Substitutions in a nanobody designed against EthD

The target was the EthD protein from Hyphomicrobiales.

Target sequence: MIVRMAFFRGTIHPGHEQAFEAFVLERLKPMWLRFPGLRDLSIQFERARDDGAPPIPLVLSMRFDDWGALQHALADPIRMESRAVTAELLTLFDGKVEHHVFEA

Starting nanobody: QVQLVESGGGLVQAGGSLRLSCAASGSTSIIKFMGWYRQAPGKQRELVAAIFILGFKYYADSVKGRFTLSRDNAKNTVYLQMNSLKPEDTAVYYCNVIFSGEYWGQGTQVTVSS

Backbone model:
Amino acid sequence: MIVRMAFFRGTIHPGHEQAFEAFVLERLKPMWLRFPGLRDLSIQFERARDDGAPPIPLVLSMRFDDWGALQHALADPIRMESRAVTAELLTLFDGKVEHHVFEA
Amino acid sequence: QVQLVESGGGLVQAGGSLRLSCAASGSTSIIKFMGWYRQAPGKQRELVAAIFILGFKYYADSVKGRFTLSRDNAKNTVYLQMNSLKPEDTAVYYCNVIFSGEYWGQGTQVTVSS
């Protein structure tokens, strides 16, 4: 089992939290659901964190059967299309999007 | 120097219509994001409608089907057409615009009488 996670590490522009979350759920989520071989999609918005922890307003997780399935999904045009749309979201965000792949 | 000019607010009877506009001047950049927010007395500011640079539009559930966003890029102006207005739409409406920097209007009052 392979899980690719995107960590949005940084801060949503003050007063834009609602616009940010709406864009994710209504614009990006439908695109992410079209990744081939996707078994599960998780979209989580941070509501609390420990003192001193860096803020991560959004974590996105995509689950695939194996490394081959993940590589196939990342080769699909939908990946680059979703990255281009994510750039619009980043106008409301100061930070980085960091990807990590986990194996169980 | 970027300036936002909000207009179109006022007093209207329930069931009536208003058209808000937000014109941005002093910038040659294209609007990347435009949001209309509103705040009623004693309530938190809420997003009413938004439009992103590639044309995605968001509407709050409370206004879907009644409010329509449109944009005139040549004039750097965004419009909010508000139809079938209800007393609960009474609020100060704020324009928010992102170019290279972020700008907020001073607000325009919308009052809907029953």

None of these nanobodies was made or assayed, so all structures and binding effects are predictions.

The first variant changed Phe33 to Leu in CDR1 and Leu54 to Gln in CDR2 (numbering runs sequentially along each chain), and it ranked worse than the starting design. It removed an aromatic ring and made a hydrophobic position polar, but neither design could be placed reliably on the target, so no contact explained the drop. The start remained the baseline.

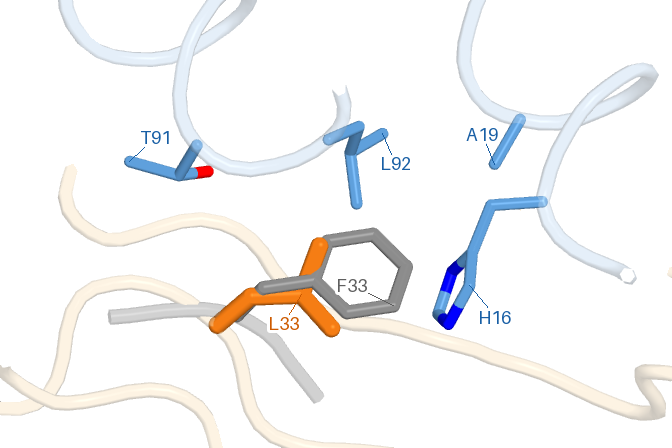
Phe33 to Leu and Leu54 to Gln near target His16, Ala19, Thr91 and Leu92, with old side chains gray, new ones orange and target residues blue. Only one of the repeated predictions is pictured each time, with dashes for its possible hydrogen bonds; only those that persist from model to model count as bonds in the text.

Ile98 to Val, in CDR3, also ranked worse. The side chain lost only one carbon, and with the binding mode still uncertain, it was unclear why that mattered.

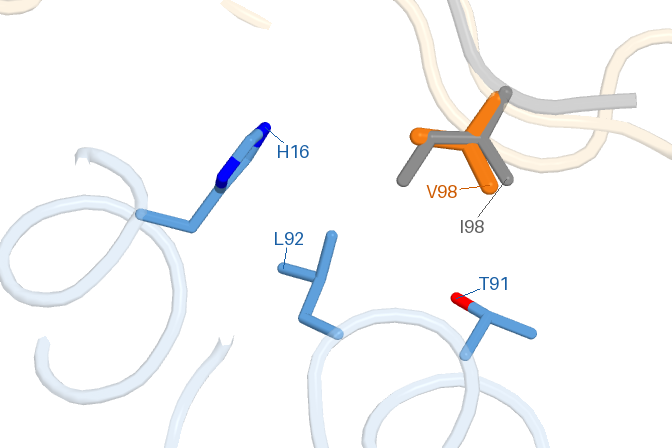
Ile98 to Val, with target His16, Thr91 and Leu92.

Pairing Phe52 to Ile with Leu54 to Trp gave a worse ranking than the baseline. This moved aromatic bulk along CDR2 without producing a convincing complex, and the two effects could not be separated.

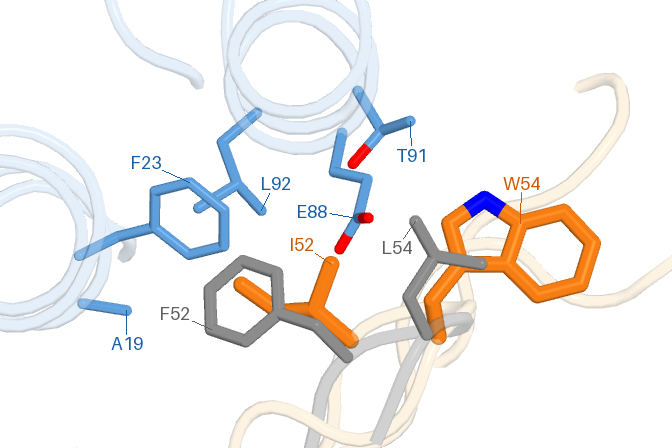
Phe52 to Ile and Leu54 to Trp, with target Phe23, Glu88 and Leu92.

A variant with Phe33 to Trp and Phe52 to Leu ranked worse too. Enlarging the CDR1 ring while removing one from CDR2 left the nanobody's placement unresolved.

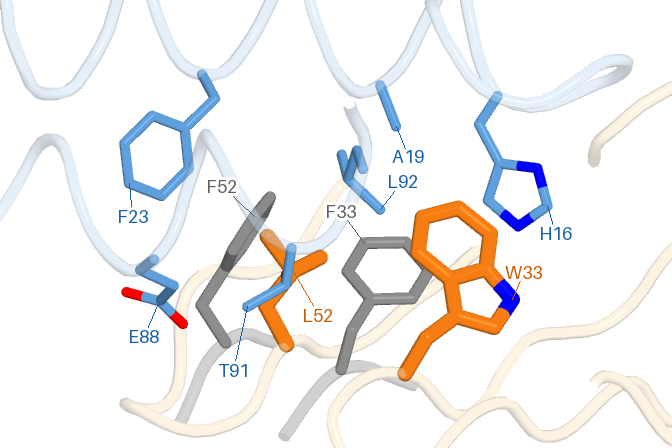
Phe33 to Trp and Phe52 to Leu, with target His16, Phe23 and Leu92.

With Phe56 to Ala, in CDR2, the design ranked worse. Cutting the ring back to a methyl group removed much hydrophobic surface, though there were no dependable contacts to compare.

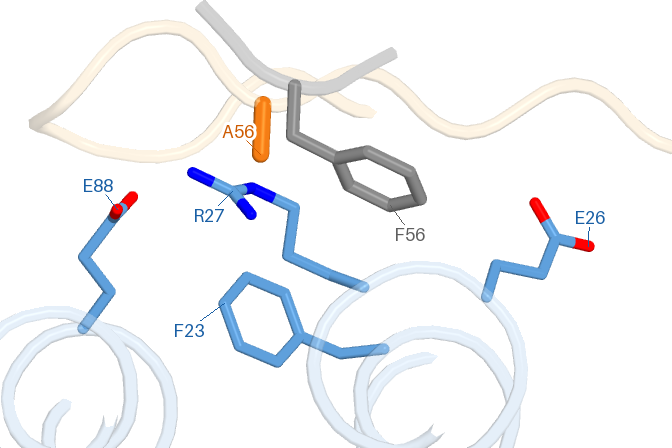
Phe56 to Ala, with target Phe23, Glu26 and Arg27.

Phe33 to Pro together with Ile53 to Thr ranked far better and became the baseline. The nanobody now had a well-defined position against a largely helical surface. Pro33 rested against target Thr91, while Thr53 in CDR2 hydrogen bonded to target Glu88 through both backbone and side chain. Threonine keeps isoleucine's branched shape but offers a hydroxyl, which plausibly suited the nearby carboxylate better than hydrocarbon did. Proline may have stiffened CDR1, but this variant could not assign the gain to either substitution.

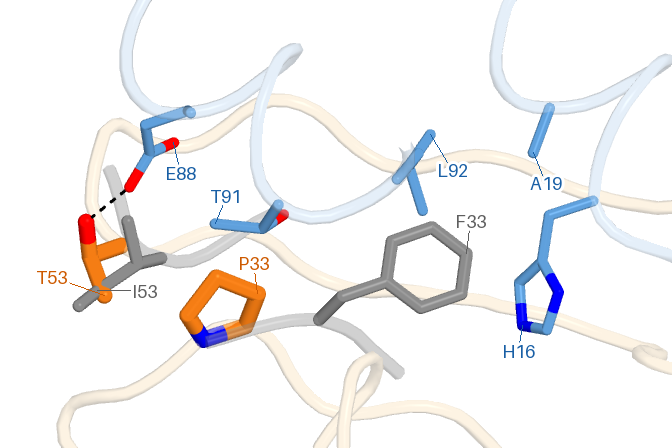
Phe33 to Pro and Ile53 to Thr, with target Glu88, Thr91 and Leu92.

On that baseline, Phe99 to Val in CDR3 ranked far worse. The phenyl ring had lain against His13 in a target loop, and with valine the model no longer settled on a binding mode. A short, branched side chain may have been unable to reach the target from here.

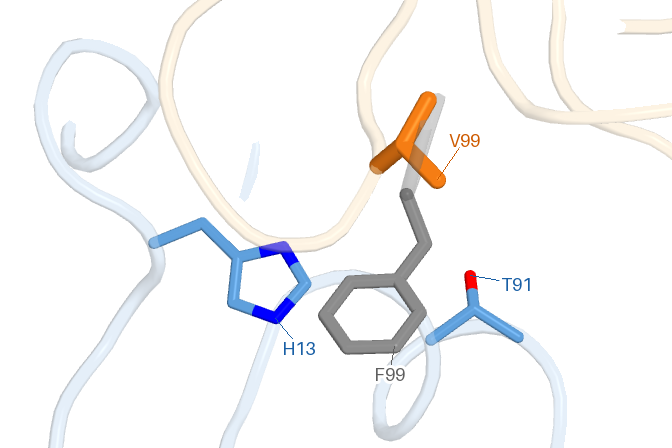
Phe99 to Val, with target His13 and Thr91.

Changing Tyr58 to Glu in CDR2 made the ranking far worse. The tyrosine had covered Gln18, Ala19 and Ala22 on a target helix, whereas the variant had no reliable placement. Small alanines leave a flat, nonpolar patch that probably suited a ring better than a carboxylate.

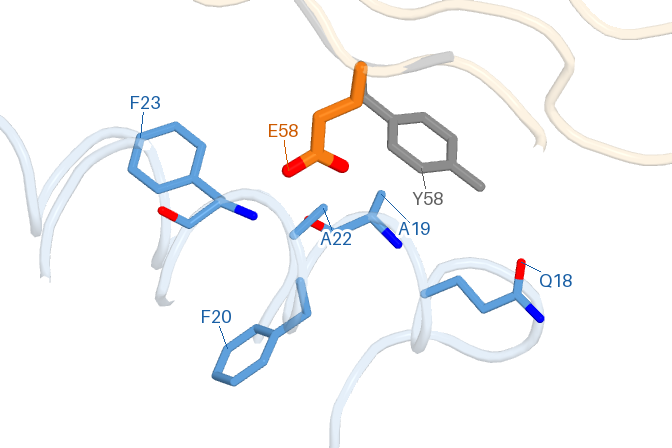
Tyr58 to Glu overlaid on the baseline pose, with target Gln18, Ala19 and Ala22.

Phe52 to Leu combined with Tyr58 to Glu likewise ranked far worse. Phe52 had nestled against target Phe23, Glu88 and Leu92, and the complex became uncertain after the change. Leucine may have filled that space less well, but Glu58 alone had been enough for a large drop.

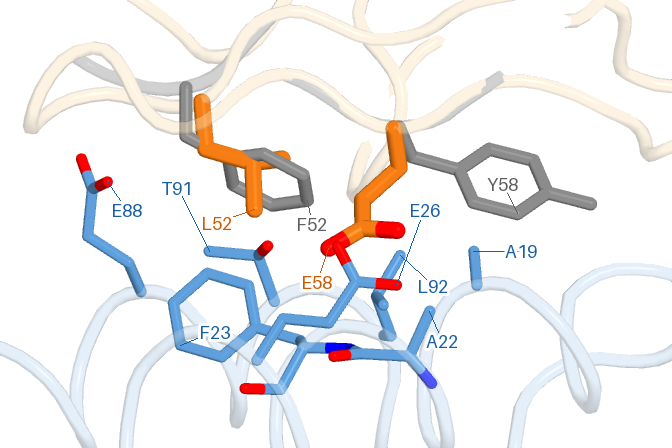
Phe52 to Leu and Tyr58 to Glu overlaid on the baseline pose, with target Ala19, Phe23, Glu88 and Leu92.

The Tyr58 to Ser variant ranked far worse. It also lacked a clear binding mode, although serine is neutral and retains a hydroxyl. This suggested that losing the ring over target Gln18, Ala19 and Ala22 was costly even without added charge.

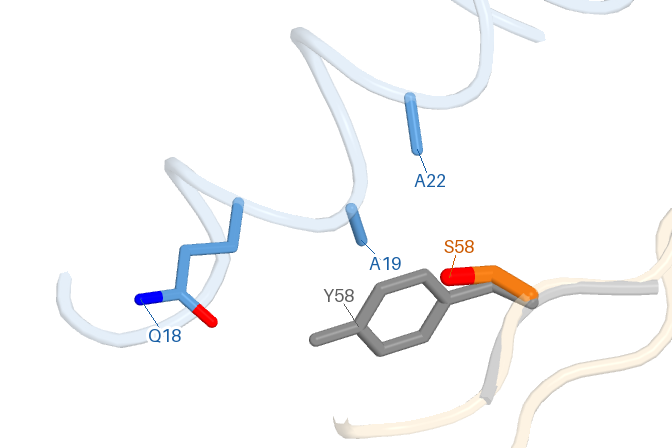
Tyr58 to Ser overlaid on the baseline pose, with target Gln18, Ala19 and Ala22.

Pro33 to Phe with Leu54 to Gly ranked about the same, so the baseline was kept. The restored Phe33 touched target Ala19 and Leu92 in place of Thr91. Gly54 gave up leucine's packing against target Val85 and Glu88 but kept the backbone hydrogen bond to Glu88.

The nanobody also shifted. Its framework Leu47 left target His16 for Gln18 and Ala19, gaining a backbone hydrogen bond to Gln18, while target Glu88 lost its packing with binder Phe52 and its backbone hydrogen bond with binder Thr53. Gains and losses seemed to cancel. Proline was dispensable in this setting, which pointed toward Thr53 in the earlier gain, although Gly54 clouded the comparison.

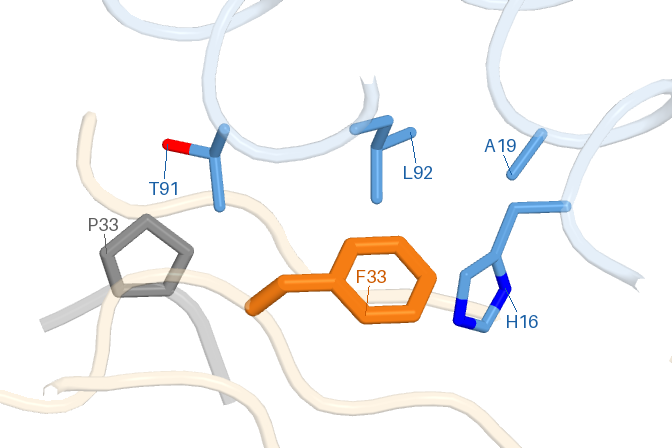
Pro33 to Phe, with target His16, Ala19, Thr91 and Leu92.

Phe56 to Arg ranked far worse than the baseline. The ring had sat among target Ala22, Phe23, Glu26 and Arg27, and the variant could not be positioned with confidence. Arginine could in principle pair with target Glu26, but it probably replaced the flat hydrophobic contact poorly and brought positive charge close to target Arg27.

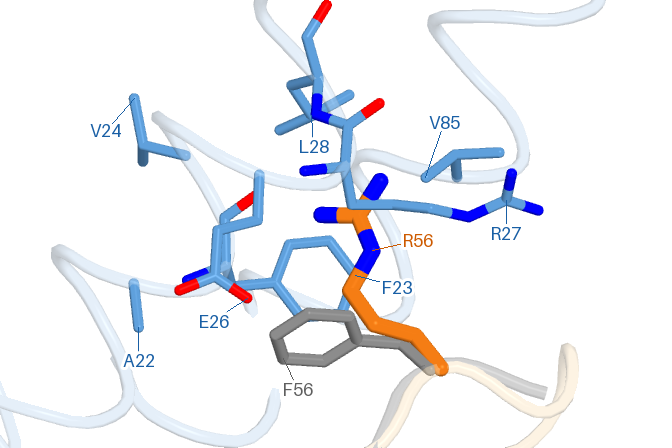
Phe56 to Arg overlaid on the baseline pose, with target Ala22, Phe23, Glu26 and Arg27.

A far worse ranking followed Pro33 to Leu with Tyr58 to Phe. The old contacts, Pro33 with target Thr91 and Tyr58 with target Gln18, Ala19 and Ala22, gave way to an uncertain complex. The tyrosine hydroxyl may have mattered, or leucine may have fitted CDR1 badly, but neither change was tried alone.

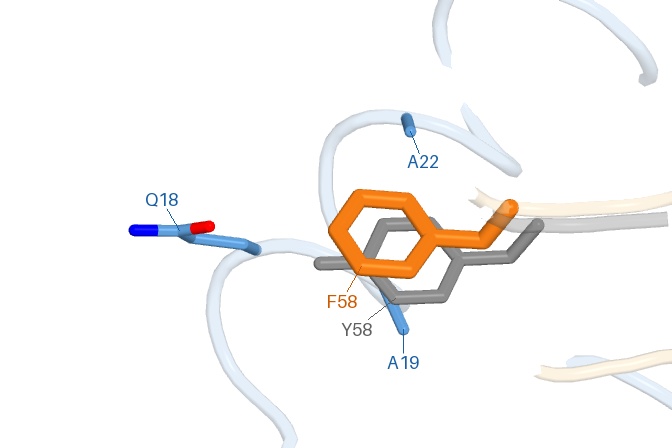
Tyr58 to Phe, with target Gln18, Ala19 and Ala22.

The variant carrying Leu54 to His and Phe56 to Gln ranked far worse. Leu54 had leaned on target Val85 and Glu88, and Phe56 on the helix around target Phe23. With both made more polar, no trustworthy arrangement emerged. Lost hydrophobic packing was a likely cause, though each substitution's share was unknown.

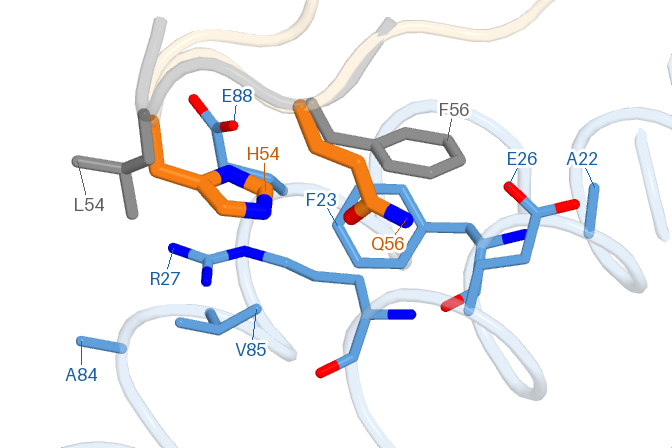
Leu54 to His and Phe56 to Gln overlaid on the baseline pose, with target Phe23, Arg27, Val85 and Glu88.

Phe99 to Arg ranked better and was carried into the baseline. Where phenylalanine had met target His13, arginine lay against target Thr91, so neither the ring nor its histidine contact was essential. Given the valine result, reach seemed to matter here. Arginine's long chain can pack against a surface while its charged tip stays solvated.

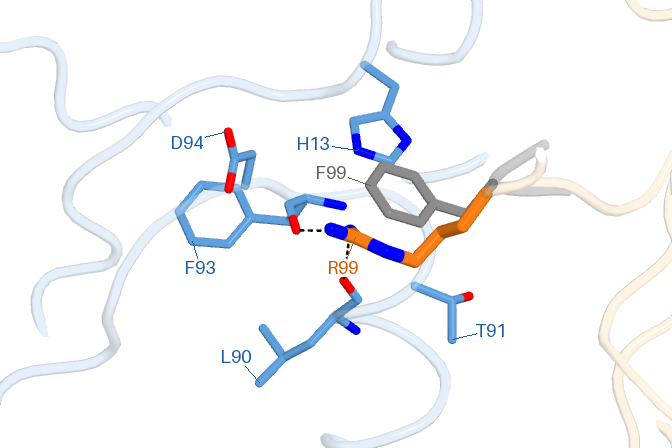
Phe99 to Arg, with target His13, Leu90, Thr91, Phe93 and Asp94.

Adding Lys57 to Thr in CDR2 and Glu102 to Pro in CDR3 gave a design that ranked better, and both were kept. Neither position touched the target consistently, before or after, but contacts appeared elsewhere. Binder Leu54 gained a backbone hydrogen bond to target Arg27 and packing against Ala84, and binder Arg99 formed a salt bridge with target Asp94. The effect was presumably indirect: the loops may have changed shape, or removing Glu102 may have freed Arg99 from a competing negative charge. Neither substitution could be credited alone.

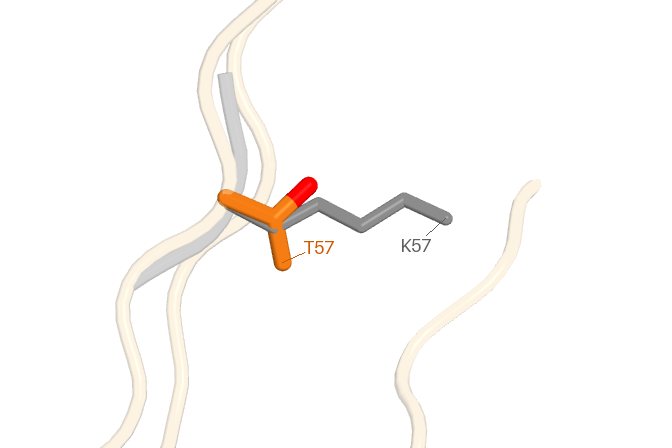
Lys57 to Thr, with no target residue near enough to be drawn.

That design was the best overall and ranked far better than the start. It carried Phe33 to Pro, Ile53 to Thr, Lys57 to Thr, Phe99 to Arg and Glu102 to Pro.

Final nanobody: QVQLVESGGGLVQAGGSLRLSCAASGSTSIIKPMGWYRQAPGKQRELVAAIFTLGFTYYADSVKGRFTLSRDNAKNTVYLQMNSLKPEDTAVYYCNVIRSGPYWGQGTQVTVSS

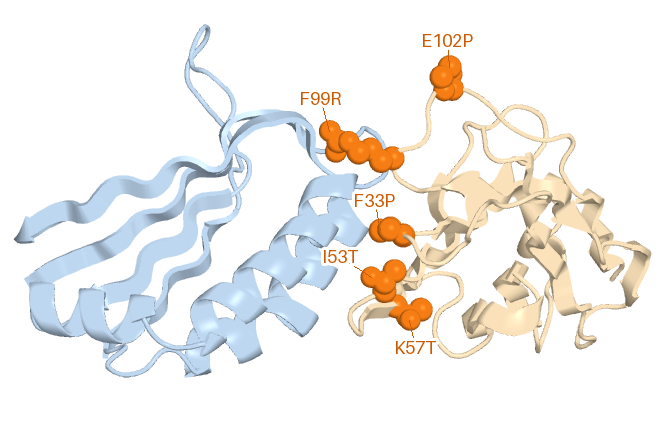
The final complex, with the target pale blue, the nanobody pale orange and side chains that differ from the start as orange spheres.

For this target, the predictions favored an aromatic CDR2 laid across the helices: binder Phe52 against target Phe23, Glu88 and Leu92, binder Phe56 against the stretch from target Ala22 to Arg27, and binder Tyr58 over target Ala19 and Ala22, with a hydrogen bond to Gln18 in the final model. They also favored hydrogen bonding to target Glu88, supplied by the small polar Thr53 and the backbone at binder position 54. At binder position 99 they preferred a long, positive side chain, with arginine ultimately reaching target Asp94 and the backbone of Leu90 and Phe93.

Around that core, binder Pro33 and Ile98 gave nonpolar contact with target Thr91, and framework Tyr37 and Leu47 met target His16. Binder positions 33 and 54 tolerated the Phe and Gly pairing, and positions 57 and 102 were worth varying together despite lacking steady contacts. The predictions most clearly disfavored small or charged replacements for the rings at binder positions 56 and 58, and a short, branched residue at 99.